An arginine midway along a helix marked the centre of this site, meeting both an aromatic ring and a carboxylate in the starting antibody Fv. The target was a MerR-family DNA-binding transcriptional regulator from Microbispora, possibly a single domain of it. Nothing was measured experimentally: all structures and binding effects were computational predictions.

Target: MRIGELARRVGVSTRALRYYEQRGLIRSRRSANGYREYDESDVRIVTEIRELMSVGFTLEDARPFVDCLRSGHPSGGSCPESVAVYRRKLAEIDREIRDLLARRSEVAAQFADACPGCLLRRGES

Starting Fv: VH: QVHLQQSGAELMKPGASVKISCKATGYIDIRSFVEWVKQRPGHGLEWLGEIAVLWGVGHYNEKFKGKATFTTDTSSNTAYMQLSSLTSEDSAVYYCSREDVRRDYYYWGQGTSVTVSS VL: DIVMTQATPSIPVTPGESVSISCRSNKSLPKPYQPIGLYWFLQRPGQSPRLLIFRAKDRASGVPDRFSGSGSGTAFTLRISRVEAADVGIYFCLQTSKDPSTFGAGTKLELK

In silico complex, binder last:
């Protein structure tokens, strides 16, 4: 299929697909007429990239998943390098949660200073 | 109460490796981090890095990357730090620590002395 | 790396005096949209560190109100009113606002 059909099938722009190719995440093939063509494996690869990015992975995070799919695995997330990316992302998210809990604690302390006794009525939380 | 119990003092030869443990008892936030700190006379305290206990993912001070390796065993609530290719510069007291942001508190182990002798 | 400087390595005190311990960073510690990652610890002889102050000014649970923290940007102060003999030890500041976390060299509080 040509780039326009791939873009339509996976729900991304042709500009995004050209960027993925520039980054080496998808690879076009040349037809006998010299046109760039893509196949069903590219549909799976771009779908994987889109799904990962929708939950906060970067494009660079997606590379081990793409490599895993190219190795013939049914899921990009099943390879050890992909598992490592999941674990790093979750650790990054847990660090963000730690920072948010510290911010919440600071706001609660300011509130207690500004309105002594207001938090006592919220002791059920 | 949370207590951090570290393994005992180690006397090591240059070039060896050592593994220090840090066992937590009491309530532990499953998403907490174990930090590692080096204390050497004349050099103060140095932060080596931390490990996300739940995920087993280390985050290292670049200065100590390759020297220190962090691991966890969630079944025993124990974190480990391995020091490799020991030299006299590695002779120090090593602490584990854990910040509990929900309780606004910071727990420290008792320290583990590592001595590297020629 | 952020360098934390405690310019005074030792402060002799008499019980009942008030004392201030200074900690300076070589770069402003960020505060907007993030809690300031500035902590004070006490390490008594032969003991591990104990948290005194977090977020530059907030006392940890169980810390007497004679301990107070202040400062922002690059300059931070721990104040101890009515110093007691049990306050003897080394006081460290720690910043966690930027990786790697870094400690000050410490300020030893000693009885005269």
């Amino acid at each position: 299929m040509r780039i326009g059909e791939l873009a339509r099938r996976v729900g991304v722009s042709t500009r995004a697909l050209r960027y993925y190719e520039q980054r080496g995440l998808i690879r076009s093939r040349r037809s006998a007429n010299g046109y760039r063509e893509y196949d069903e494996s590219d549909v799976r690869i771009v779908t994987e990239i889109r799904e990962l990015m929708s939950v906060g992975f970067t494009l660079e995070d997606a590379r081990p998943f793409v490599d895993c799919l190219r190795s013939g695995h049914p899921s990009g997330g099943s390879c050890p390098e992909s598992v490592a990316v999941y674990r790093r992302k979750l650790a990054e998210i847990d660090r963000e949660i730690r920072d948010l809990l510290a911010r919440r604690s600071e706001v609660a302390a300011q509130f207690a200073d500004a309105c002594p006794g207001c938090l006592l009525r919220r002791g059920e939380s | 109460q949370v207590h951090l119990q570290q393994s005992g003092a180690e006397l090591m030869k240059p070039g060896a490796s050592v593994k220090i443990s840090c066992k937590a008892t009491g309530y532990i936030d499953i998403r907490s981090f174990v930090e590692w700190v080096k204390q050497r006379p004349g050099h103060g305290l140095e932060w080596l890095g931390e490990i996300a206990v739940l995920w087993g993912v280390g985050h290292y001070n670049e200065k100590f990357k390759g020297k220190a390796t962090f691991t966890t065993d969630t079944s025993s609530n124990t974190a480990y730090m391995q020091l490799s290719s020991l030299t006299s510069e590695d002779s120090a007291v090593y602490y584990c620590s854990r910040e509990d942001v929900r309780r606004d508190y910071y727990y420290w182990g008792q320290g583990t002395s590592v001595t590297v002798s020629s | 790396d952020i360098v934390m400087t405690q310019a005074t390595p030792s402060i002799p005190v008499t019980p009942g005096e008030s004392v201030s311990i200074s900690c300076r960073s070589n770069k402003s510690l960020p505060k907007p949209y993030q809690p300031i990652g500035l902590y004070w610890f006490l390490q008594r002889p032969g003991q591990s560190p104990r948290l005194l102050i977090f977020r530059a000014k907030d006392r940890a649970s169980g810390v007497p109100d004679r301990f107070s923290g202040s400062g922002s940007g690059t300059a931070f102060t721990l104040r101890i009113s009515r110093v007691e003999a049990a306050d003897v030890g080394i006081y460290f500041c720690l910043q966690t606002s930027k990786d790697p976390s870094t400690f000050g060299a410490g300020t030893k509080l000693e009885l005269k």

That arginine was R98, and its partners were VH F33 and VH E50. Numbering is sequential along each chain. Binder residues carry VH or VL, and unprefixed residues are the target's. Each step was made on, and compared with, the best design so far, called the parent.

## Step 1: CDR-L2

Given VL R55->K/VL D58->R, the Fv was predicted to bind far better. VL D58 had made no steady contact, whereas arginine formed salt bridges with E106 and D113 and rested against A109. VL K55 traded a hydrogen bond to S105 for one to the A102 backbone and paired with E106. Facing this acidic patch with a base instead of an acid probably outweighed the salt bridges lost at R95. This variant became the parent.

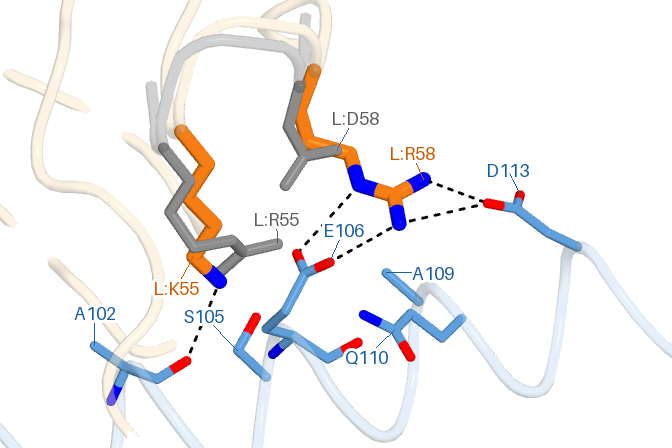
VL R55->K/VL D58->R near S105, E106 and D113, with old side chains gray, new ones orange and target residues blue. These views use one predicted model apiece and draw its polar contacts as dashes; the text follows the consensus of the predictions, so the two can differ.

## Step 2: CDR-H1 and H3

The VH F33->L/VH D104->K variant, modelled with the target, seemed a far weaker binder and could not be placed reliably. VH F33 had lain across D94, R95 and R98, and VH D104 had hydrogen-bonded to S105. Losing the flat ring or reversing the charge could each have been responsible.

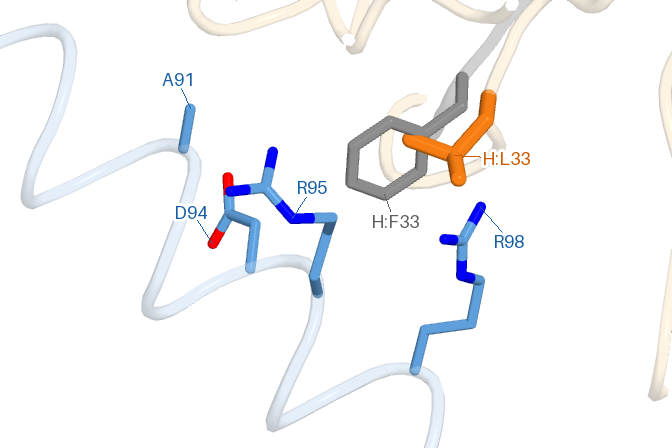
VH F33->L laid onto the parent's pose, near D94, R95 and R98.

## Step 3: CDR-H1 and H2

For VH F33->M/VH V57->I, the computed effect was strongly unfavorable, and the binding mode was uncertain. Methionine offered the arginines no aromatic face, while isoleucine added bulk where VH V57 had met R87, R88 and A91.

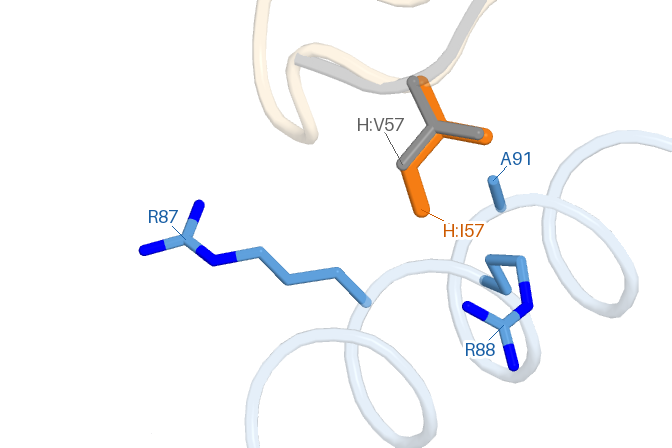
VH V57->I laid onto the parent's pose, near R87, R88 and A91.

## Step 4: CDR-H1 and L1

With VH F33->L/VL P35->S, the complex was expected to be much less stable, and no dependable arrangement emerged. Besides removing the aromatic ring, this step replaced a proline nestled against A102, R103 and E106. Serine may have loosened the loop and reduced its nonpolar contact.

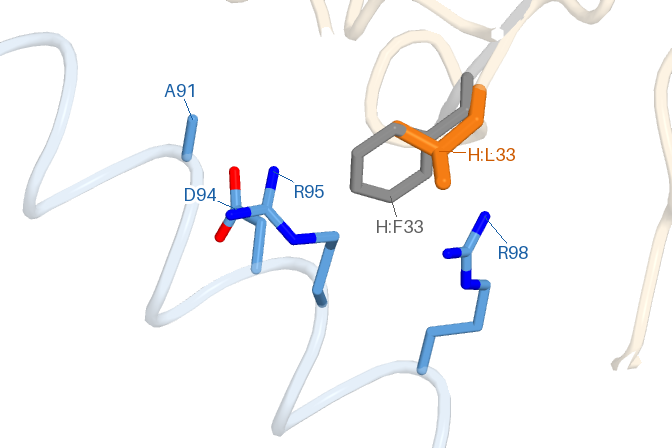
VH F33->L laid onto the parent's pose, beside A91, D94, R95 and R98.

## Step 5: CDR-H2 and H3

If given VH A52->L/VH V101->I/VH D104->E, the Fv was predicted to bind far worse. VH L52 reached beyond A91 to D94, VH I101 kept R98 but exchanged A102 for L101, and VH E104 retained the bond to S105. VH F33 lost D94 and VH V57 lost R88, although contacts with R95 returned elsewhere. Three larger side chains may have disturbed a close fit.

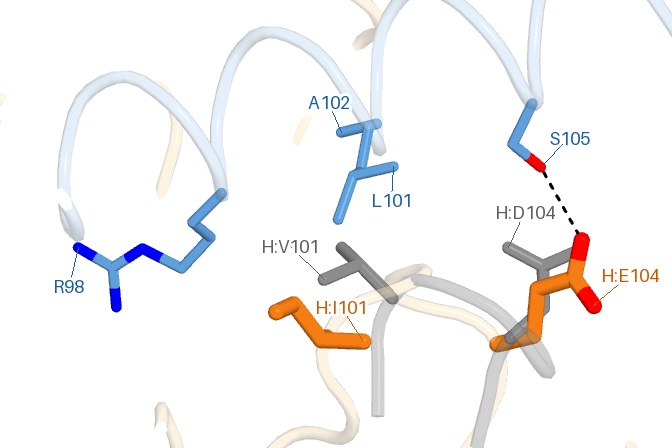
VH V101->I/VH D104->E near R98, L101, A102 and S105.

## Step 6: CDR-L1

In the model, VL Y33->Q/VL Q34->R seemed no different as a binder, so the parent stayed. Glutamine kept the tyrosine's contact and backbone hydrogen bond with R103, suggesting that this ring was dispensable. VL R34 turned a simple contact with D99 into a salt bridge, without net benefit.

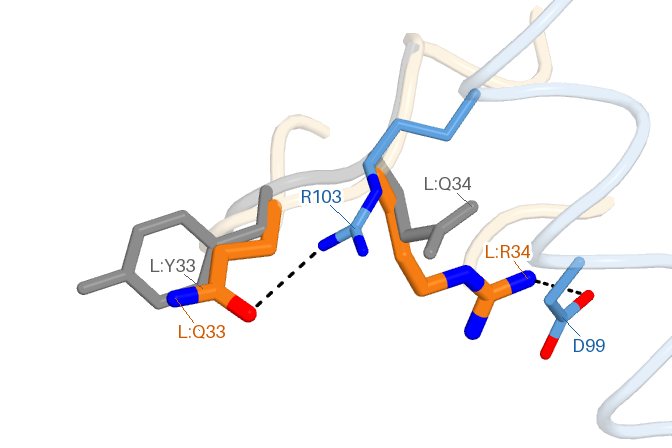
VL Y33->Q/VL Q34->R beside D99 and R103.

## Step 7: CDR-H2 and L2

The predicted effect of VH A52->G/VL K55->R was roughly neutral, and neither change was kept. Glycine gave up the contact with A91. VL R55 bonded to S105 instead of the A102 backbone and still paired with E106, while salt bridges to R95 reappeared elsewhere. Restoring this arginine at no evident cost suggested that VL R58 had supplied most of the gain in step 1.

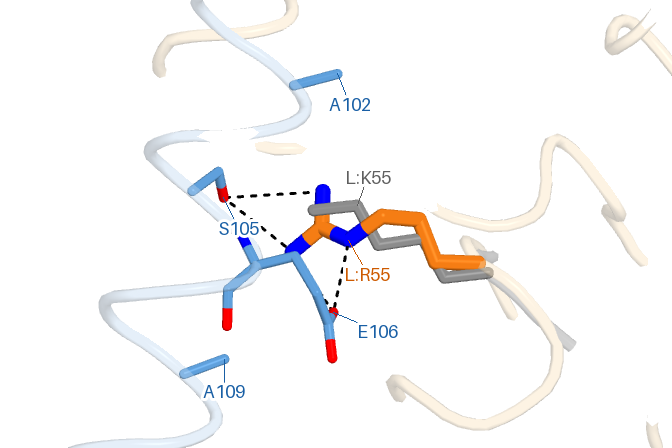
VL K55->R near A102, S105, E106 and A109.

## Step 8: CDR-H2 and H3

With VH V57->A/VH R102->E, the modelled complex was about as stable as before, and the parent was retained. Alanine still reached R87 but lost R88 and A91. VH E102 kept the contact with L101 and added a salt bridge to R104, so a gain may have offset a loss.

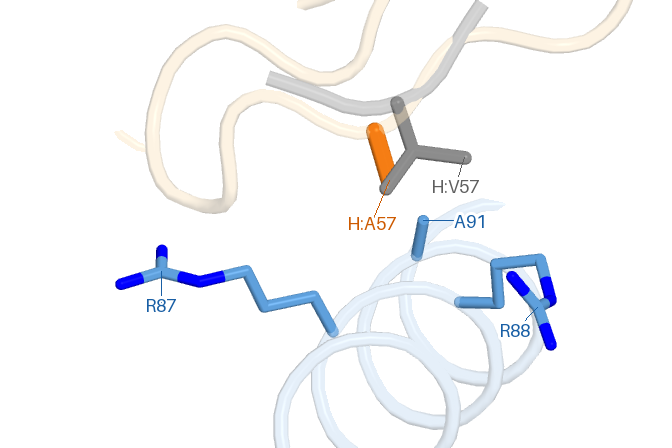
VH V57->A near R87, R88 and A91.

## Step 9: CDR-H2

Once given VH A52->W/VH W55->E, the Fv was expected to bind far worse, with no trustworthy placement. VH W55 had covered L90 and A91 and hydrogen-bonded to D94 and the R87 backbone. Glutamate put a like charge near D94, while the new tryptophan probably crowded the spot where VH A52 had faced A91.

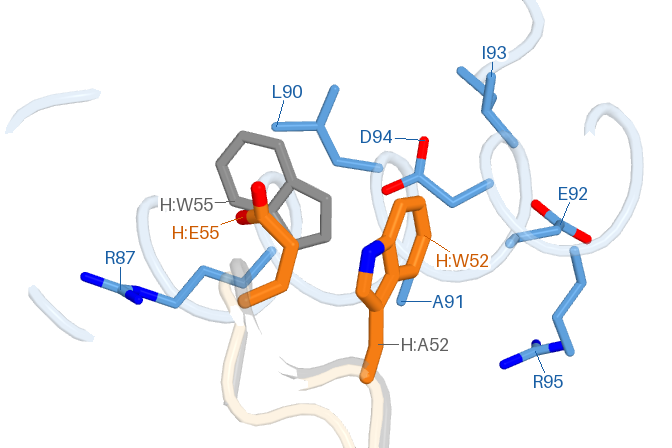
VH A52->W/VH W55->E laid onto the parent's pose, near R87, L90, A91 and D94.

## Step 10: CDR-H2 and L2

The modelled VH A52->Y/VL R58->K variant appeared a much weaker binder, and its position was unresolved. Tyrosine again put a large ring opposite A91. Lysine kept the positive charge but lacked the broad guanidinium group that had spanned E106 and D113. Either could have mattered.

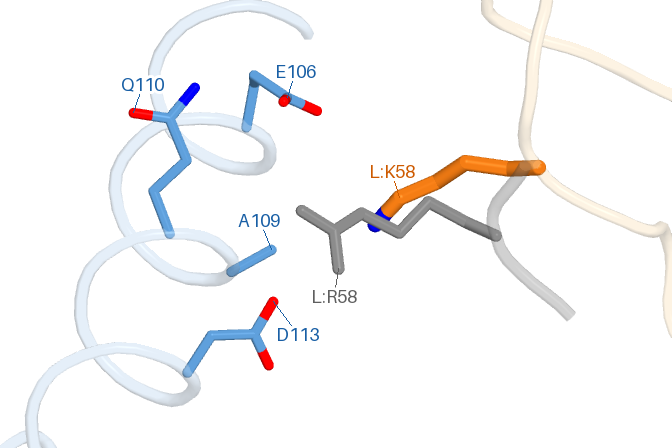
VL R58->K near E106, A109 and D113.

## Step 11: CDR-H3, L1 and L2

For VH R102->E/VL P30->Q/VL K55->R, the computed effect was favorable. VL R55 kept the salt bridge to E106 and exchanged the A102 bond for bonds to the side chain and backbone of S105. VL Q34 gained a bond to the D99 backbone. VH E102 touched L101 as arginine had, and neither proline nor glutamine at VL 30 made steady contact. The other two changes had each appeared in a neutral step, so no single one could be credited. All three passed into the new parent.

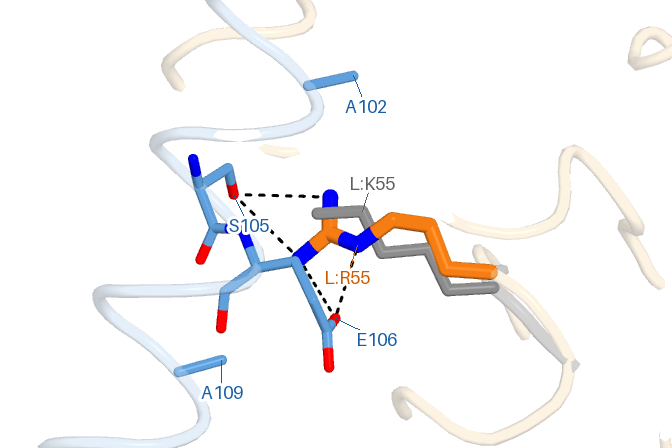
VL K55->R beside A102, S105, E106 and A109.

## Step 12: CDR-H2, L1 and L2

On acquiring VH H59->W/VL Q34->R/VL R55->N, the complex was predicted to be about as stable, and the parent stood. Histidine had only grazed R95, whereas tryptophan lay against A91, E92 and R95. VL R34 swapped the backbone bond at D99 for a salt bridge. VL N55 lost S105 and merely brushed E106, a loss that the other contacts perhaps balanced.

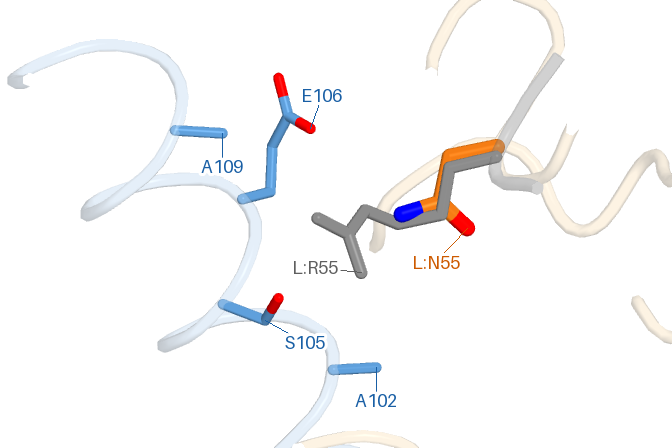
VL R55->N near A102, S105, E106 and A109.

## Step 13: CDR-H1, L1 and L2

Given VH R31->F/VL P35->D/VL R58->Q, the Fv was predicted to bind far worse and found no convincing orientation. VH R31 had only skimmed D94 and I97. The VL changes looked more costly, since aspartate replaced the proline beside acidic E106 and glutamine could not form salt bridges with E106 and D113.

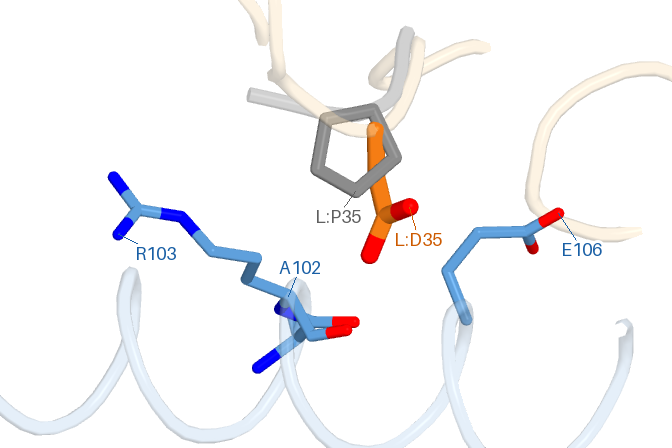
VL P35->D laid onto the parent's pose, near A102, R103 and E106.

## Step 14: CDR-H1, L1 and L2

Modelled in complex, VH F33->L/VL Y33->F/VL R58->F seemed a far weaker binder, with no reliable geometry. The VL Y33 change was conservative, but the others removed both the ring against R98 and the charge facing E106 and D113.

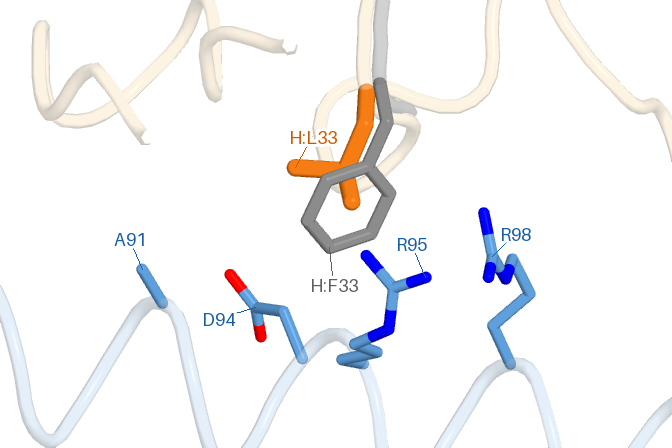
VH F33->L near A91, D94, R95 and R98.

## Step 15: CDR-H1 and H2

The predicted effect of VH F33->E/VH A52->W/VH W55->F was strongly unfavorable. VH E33 paired with R98 but gave up D94 and R95, and VH E50 lost its own bridge to R98. VH W52 spread over A91, D94 and R95, while VH F55 kept only L90 and made no hydrogen bonds. The new contacts apparently could not replace the original aromatic fit.

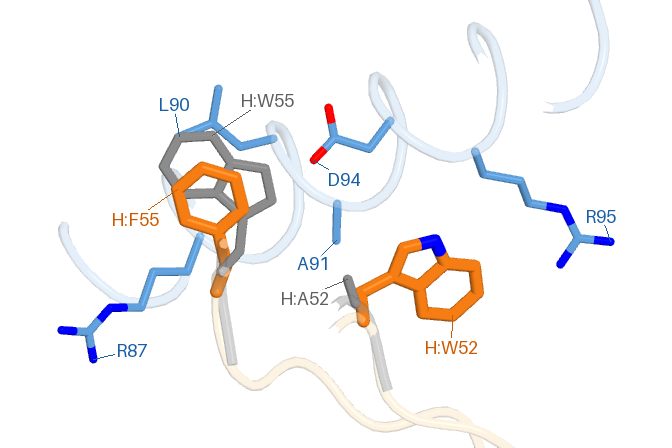
VH A52->W/VH W55->F near R87, L90, A91, D94 and R95.

## Step 16: CDR-H1 and L2

With VH F33->Y/VL R55->D, the complex was expected to be far less stable and could not be modelled with confidence. Tyrosine kept the ring but added a hydroxyl that may not have fitted. Aspartate replaced the partner of S105 and E106 with a charge likely to repel E106.

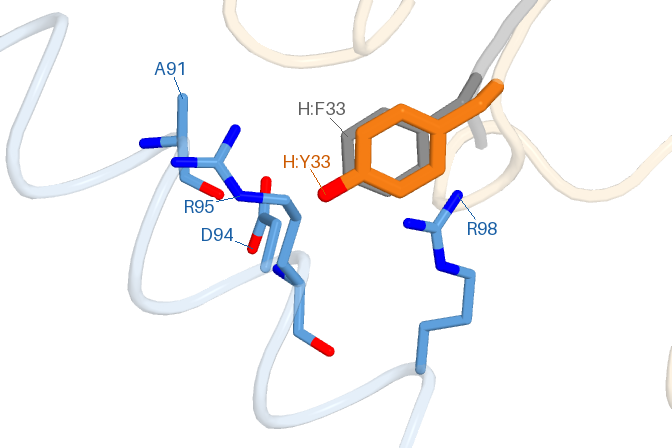
VH F33->Y laid onto the parent's pose, near D94, R95 and R98.

The best design came from step 11 and differed from the start by VH R102->E/VL P30->Q/VL D58->R, with VL R55 restored. It was predicted to bind far better than the start, and its modelled interface was moderately confident.

Final Fv: VH: QVHLQQSGAELMKPGASVKISCKATGYIDIRSFVEWVKQRPGHGLEWLGEIAVLWGVGHYNEKFKGKATFTTDTSSNTAYMQLSSLTSEDSAVYYCSREDVERDYYYWGQGTSVTVSS VL: DIVMTQATPSIPVTPGESVSISCRSNKSLQKPYQPIGLYWFLQRPGQSPRLLIFRAKRRASGVPDRFSGSGSGTAFTLRISRVEAADVGIYFCLQTSKDPSTFGAGTKLELK

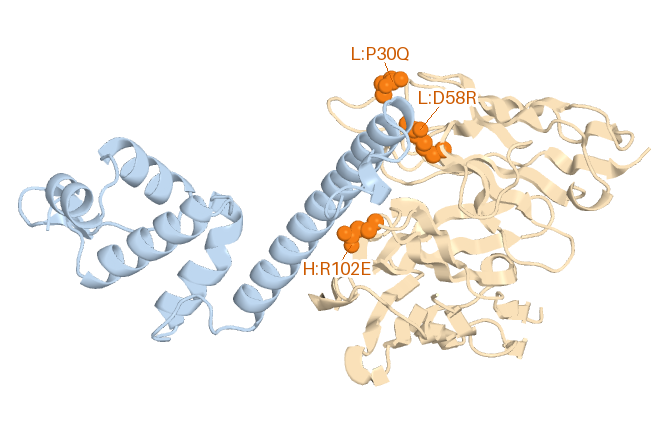
The whole final complex, with the target pale blue, the binder pale orange and side chains differing from the start as orange spheres.

The predictions favored a binder that matched the helix along its length. At the acidic end, they favored arginine at VL 58 for E106 and D113, supported by VL R55 at S105 and E106. In the middle, they favored phenylalanine at VH 33 against D94, R95 and R98, with VH E50 pairing with R98, VH V101 and VL P35 around A102, and VH D104 bonding to S105. Near L90 and A91, they favored tryptophan at VH 55 and a small residue at VH 52.

VL 33, VL 34 and VH 59 seemed more tolerant, and extra salt bridges alone did not ensure a predicted gain. The changes to avoid were bulk at VH 52, acids facing D94 or E106, and replacement of VH F33, VH W55, VL P35 or VL R58, although each of these warnings rested on changes made in combination.